Student: The target is the HTH merR-type domain of MerD, a transcriptional regulator from Pseudomonas aeruginosa: AYPVSRLALDAGVSVHIVRDYLLRGLLRPVACTPGGYGLFDDAALQRLCFVRAAFEAGIGLDALARLCRA

The starting nanobody is: EVQLVESGGGLVKPGGSLRLSCAASGFTDNTLLEAWFRQAPGKEREFVSAISDEDPISYADSVKGRFTISRDNAKNSLYLQMNSLRAEDTAVYYCARLAAPRTGGALGVVFYWGQGTLVTVSS

Predicted complex (target, then binder):
Amino acid sequence: AYPVSRLALDAGVSVHIVRDYLLRGLLRPVACTPGGYGLFDDAALQRLCFVRAAFEAGIGLDALARLCRA
Amino acid sequence: EVQLVESGGGLVKPGGSLRLSCAASGFTDNTLLEAWFRQAPGKEREFVSAISDEDPISYADSVKGRFTISRDNAKNSLYLQMNSLRAEDTAVYYCARLAAPRTGGALGVVFYWGQGTLVTVSS
Repeated sequence: AYPVSRLALDAGVSVHIVRDYLLRGLLRPVACTPGGYGLFDDAALQRLCFVRAAFEAGIGLDALARLCRA
Repeated sequence: EVQLVESGGGLVKPGGSLRLSCAASGFTDNTLLEAWFRQAPGKEREFVSAISDEDPISYADSVKGRFTISRDNAKNSLYLQMNSLRAEDTAVYYCARLAAPRTGGALGVVFYWGQGTLVTVSS
């Protein structure tokens, strides 16, 4: 498990994009630190790549939130 | 070899109906999403409808209430029932599938596209 900065780096996106997706319910952390920071795993990375690919193909973020059980 | 093959397109009058089919073959990856897109002449490809691996469904606002997406996992097929067709629905309709590699490469998430089937709605 790794922090949001590592998730964003591995996916090649800004932390702002990842935070927006978290607010929209498109991503969820796998755990939180005792300090309340989110931790992520490779399943979260796959979800982020899925959402990016779908968005780039023309699926809007509202439509994606419905598809991801937001 | 991965293939998506659309069928069911044709010429129909306004108010009519068509059912599109998409047969998938050769997929060994994990499917994350199955979708229909369309592209009218001179326009950008647009989203029509999708169904995710967990069965949530989404529609573009322009087709809600008129189009129904469904799938048959036993036949590895995706369908689009199109009712109350309008002239603005005229387009080439593409079946698409978003898949992830079985080998755990999260960055290998890829869309696959069919060749398209033409739907013409005209008087």

How does it sit?

Tutor: It covers a mostly helical, nonpolar patch. Numbering sequentially along each chain, binder Leu32, Leu33 and Leu98 gather around target Phe50. CDR2 lies against target Leu67, while binder Phe111 in CDR3 covers target Ala53, Ala54 and Ala57. Framework residues Phe37, Phe47 and Trp113 together reach target Ala57, Ile59 and Ala63. All structures and binding effects here are computed, with none tested experimentally.

Student: The first trial changes binder Ser52 to Tyr, in CDR2. What happens?

Tutor: The modelled interface deteriorates. Serine hydrogen-bonds to the backbone of target Leu67, whereas tyrosine bonds to target Arg47 and rests against Phe50 and Leu67. Nearby, binder Ser58 loses its hydrogen bond to target Arg66. Despite some added contacts, the bulky ring may unsettle its neighbours.

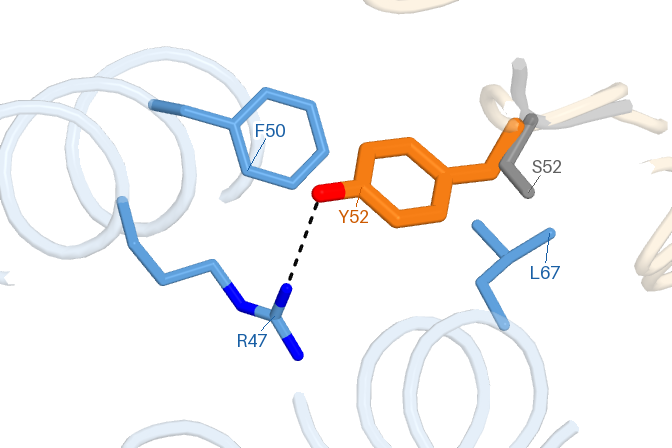
Ser52 to Tyr, with the old side chain gray, the new one orange, and target Arg47, Phe50 and Leu67 blue. Each close-up shows one of several predicted models, with close polar atoms joined by dashes; the description keeps to bonds found in a majority of the models.

Student: What about Ala106 to Tyr, in CDR3?

Tutor: This also worsens the modelled interface. Tyrosine keeps alanine's contacts with target Leu45 and Gln46 and adds Asp42. However, other binder residues lose contacts with target Phe50, Arg66 and Leu67, which may outweigh that gain.

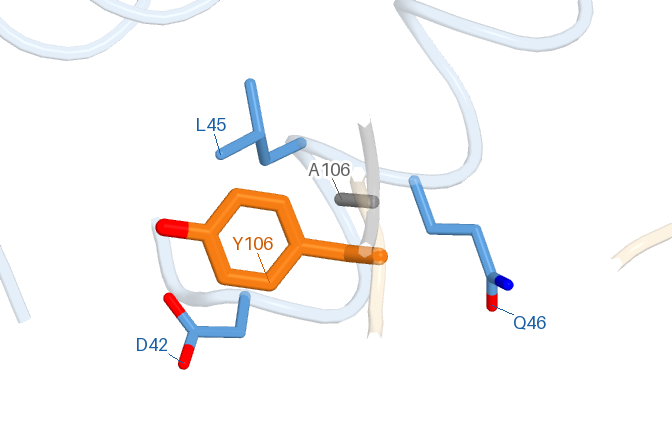
Ala106 to Tyr beside target Asp42, Leu45 and Gln46.

Student: And Leu32 to Asp in CDR1, with Leu107 to Lys in CDR3?

Tutor: The modelled interface deteriorates sharply. Previously, binder Leu32 meets target Phe50 and binder Leu107 only grazes the target; now the nanobody cannot be placed reliably. Putting a charge beside Phe50 is a plausible cause, but the two changes cannot be separated.

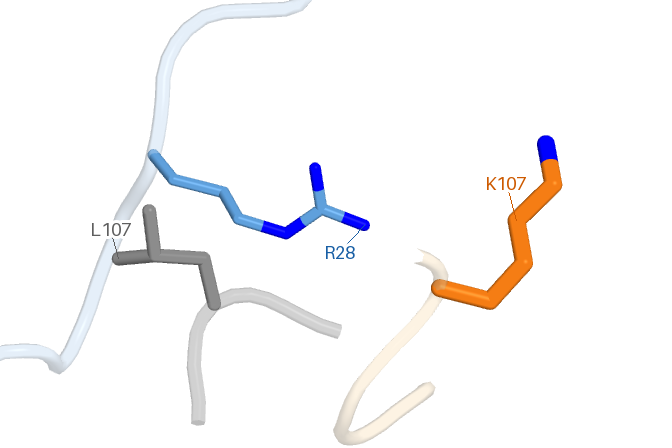
Leu107 to Lys near target Arg28, with the old binder laid onto the new pose.

Student: How does Pro56 to Ile fare in CDR2?

Tutor: It improves the modelled interface, giving a new working design. Both side chains touch target Leu67, and binder Ser58 loses contact with target Ala63, so the contacts do not explain the gain. Isoleucine might fit better or free the loop's backbone.

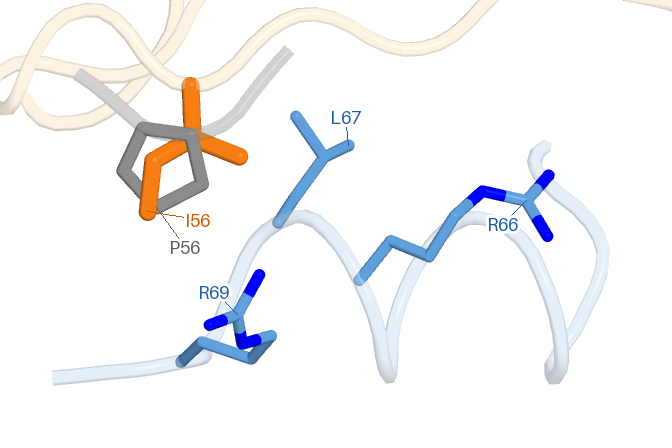
Pro56 to Ile beside target Arg66, Leu67 and Arg69.

Student: With Ile56 in place, what does binder Ser52 to Thr do?

Tutor: The modelled interface holds about level, so serine stays. In the working design serine only brushes target Leu67. Threonine, with its extra methyl group, makes fuller contact, but binder Leu33 loses touch with that same leucine.

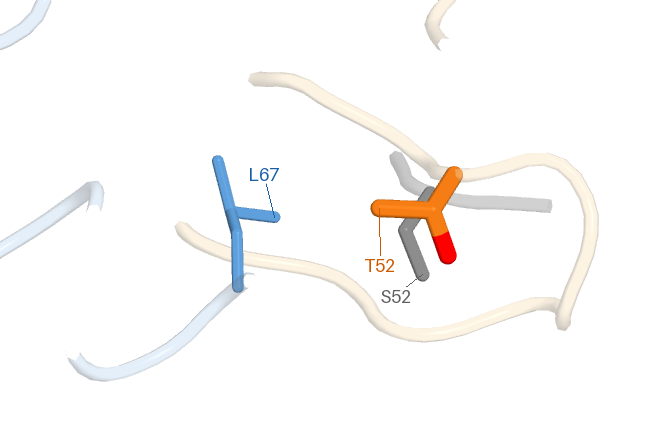
Ser52 to Thr beside target Leu67.

Student: And Phe111 to Trp, in CDR3?

Tutor: The modelled interface improves, and Trp111 joins the working design. It still covers target Ala53, Ala54 and Ala57, but also reaches Ile59 and hydrogen-bonds to the backbone of Ala53. Those small alanines probably leave room for the broad ring, whose NH supplies a donor that phenylalanine lacks.

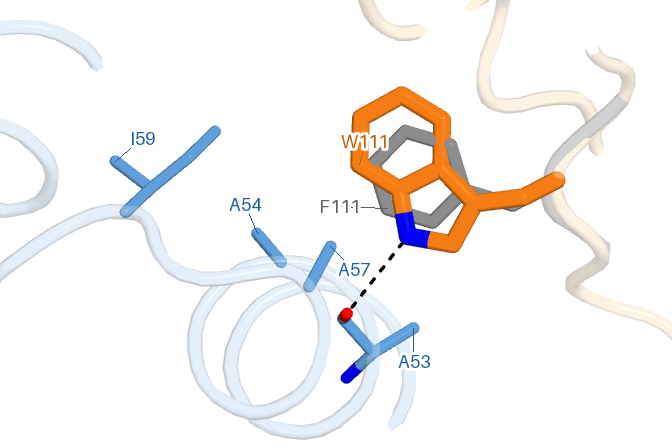
Phe111 to Trp beside target Ala53, Ala54, Ala57 and Ile59.

Student: Suppose CDR3 takes both Leu98 to Val and Trp111 to Met?

Tutor: There is little difference in the modelled interface, and neither is kept. Valine retains target Phe50 but loses Ala53. Methionine retains only target Ala57 and gives up the hydrogen bond. The contacts do not explain why these losses cost so little.

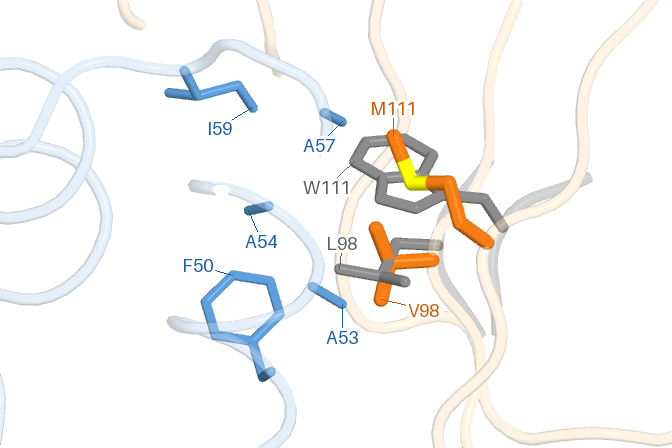
Leu98 to Val and Trp111 to Met beside target Phe50, Ala53, Ala54, Ala57 and Ile59.

Student: What comes of binder Ala106 to Leu?

Tutor: The modelled interface is essentially unchanged, so alanine remains. Where alanine skims target Gln46, leucine meets Asp42 and Leu45, and binder Leu107 gains target Cys49. Extra contact in this region seems to offer little.

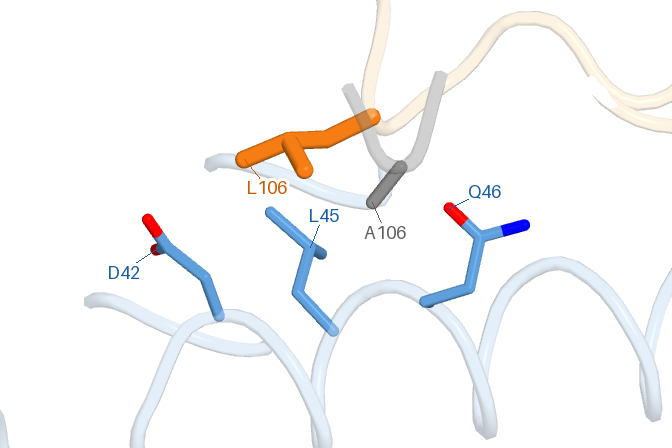
Ala106 to Leu beside target Asp42, Leu45 and Gln46.

Student: And Asp29 to Phe in CDR1, with binder Trp111 to Phe?

Tutor: Together they make the modelled interface deteriorate, and both are dropped. Neither residue at position 29 engages the target consistently. Phe111 loses target Ile59 and the bond to Ala53, although binder Gly105 gains a backbone hydrogen bond to target Gln46. The earlier single change points to losing tryptophan as the cause, without excluding an effect from position 29.

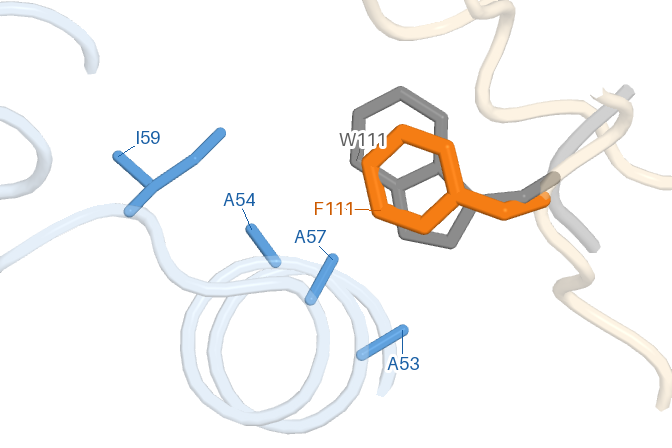
Trp111 to Phe beside target Ala53, Ala54, Ala57 and Ile59.

Student: How about Val109 to Ala, in CDR3?

Tutor: The modelled interface stays much the same, and valine is retained. Valine rests on target Cys49, while alanine only grazes Cys49, Phe50 and Ala53. New contacts elsewhere, including binder Leu98 with target Ala54, may compensate.

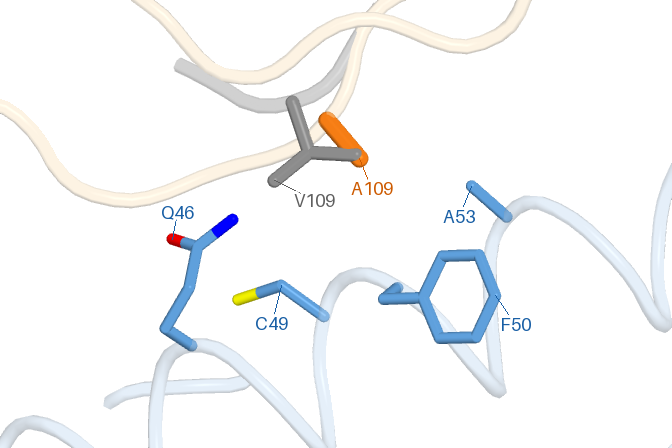
Val109 to Ala beside target Gln46, Cys49, Phe50 and Ala53.

Student: What does Glu54 to Gln do in CDR2?

Tutor: It leaves the modelled interface about where it is and is not carried forward. Glutamate scarcely reaches target Arg69, and neutral glutamine touches Ala70 instead. The negative charge apparently contributes little.

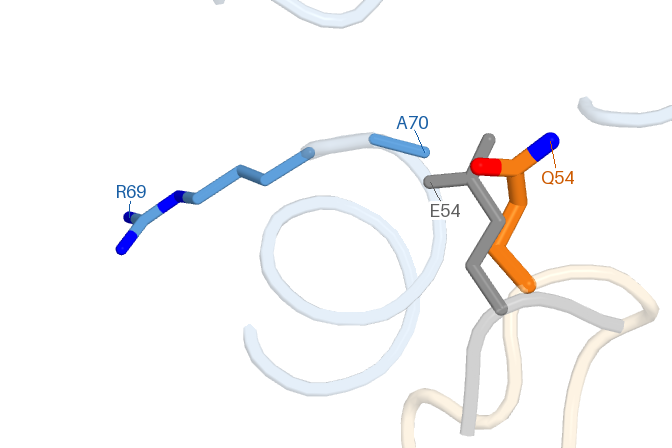
Glu54 to Gln beside target Arg69 and Ala70.

Student: And binder Trp111 to Met on its own?

Tutor: The modelled interface probably deteriorates, so tryptophan stays. Flexible methionine only brushes target Ala53, Ala54 and Ala57, without the hydrogen bond or the Ile59 contact, and binder Leu98 loses target Ala53. This suggests the ring is useful, though the level result alongside Val98 cautions against calling it essential.

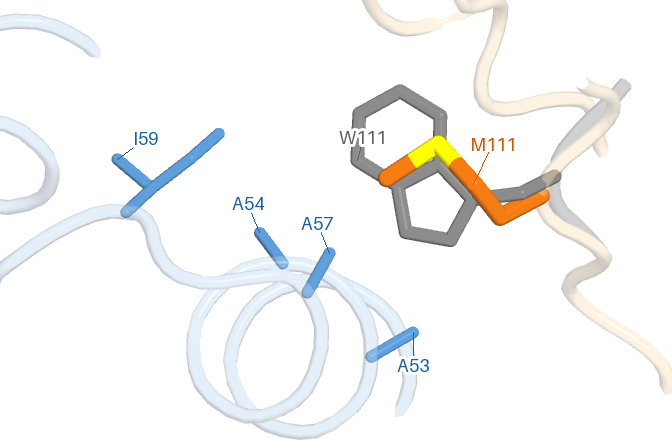
Trp111 to Met beside target Ala53, Ala54, Ala57 and Ile59.

Student: What about Asn30 to Arg in CDR1, with Ser52 to Thr in CDR2?

Tutor: The modelled interface improves slightly, and both enter the working design. Threonine firms up serine's faint contact with target Leu67, while position 30 has no lasting target contact before or after. Threonine alone makes little difference in the earlier design with Phe111, so neither change can take sole credit.

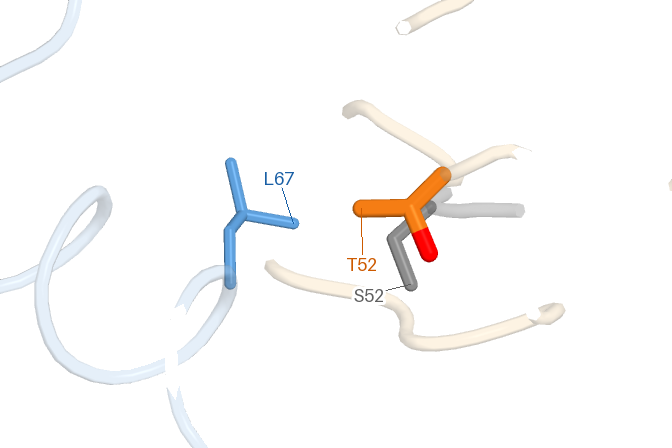
Ser52 to Thr next to target Leu67.

Student: On that design, how does binder Ala106 to Leu fare?

Tutor: The modelled interface is about as good as before, and alanine stays. Alanine has no consistent partner here, whereas leucine reaches target Asp42 and Gln46, polar residues that probably offer it little. Binder Ser58 also gains a hydrogen bond to the backbone of target Ala63, without evident benefit.

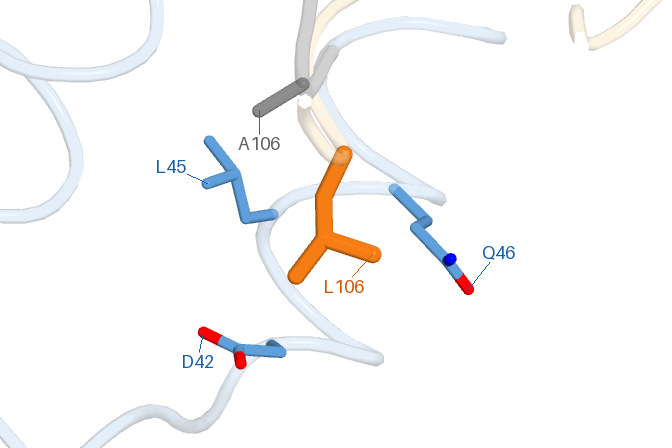
Ala106 to Leu next to target Asp42, Leu45 and Gln46.

Student: Which design is best overall?

Tutor: The one carrying Asn30 to Arg, Ser52 to Thr, Pro56 to Ile and Phe111 to Trp. Its modelled interface improves greatly on the start and is predicted with moderate confidence. Its sequence is: EVQLVESGGGLVKPGGSLRLSCAASGFTDRTLLEAWFRQAPGKEREFVSAITDEDIISYADSVKGRFTISRDNAKNSLYLQMNSLRAEDTAVYYCARLAAPRTGGALGVVWYWGQGTLVTVSS

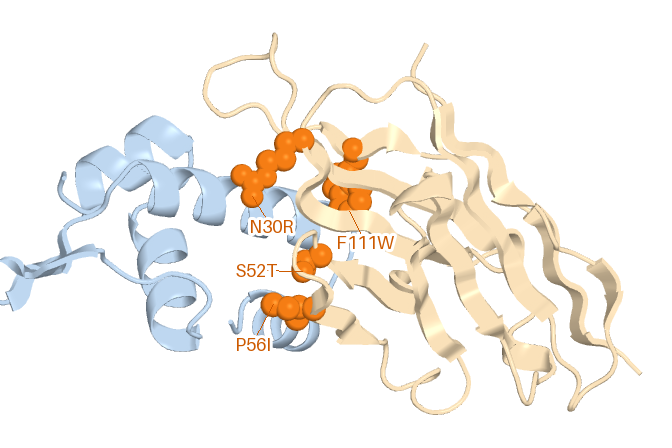
The whole final complex, with the target pale blue, the binder pale orange and the changed side chains as orange spheres.

Student: So what does this target want from a binder?

Tutor: The predictions favor nonpolar coverage of its helices. Binder leucines 32, 33 and 98 surround target Phe50, and framework aromatics at 37, 47 and 113 cover target Ala57, Ile59 and Ala63. At binder position 111 they prefer tryptophan, a broad ring that spans the target's alanines and donates a hydrogen bond to its backbone. Around target Leu67 they favor isoleucine at binder position 56 and a small residue at 52, with binder Ser58 bonding to target Arg66.

They disfavor tyrosine at binder position 52 or 106, and especially the paired replacement of leucines 32 and 107 with charged residues. Enlarging position 106 simply to add contacts brings no predicted gain in binding.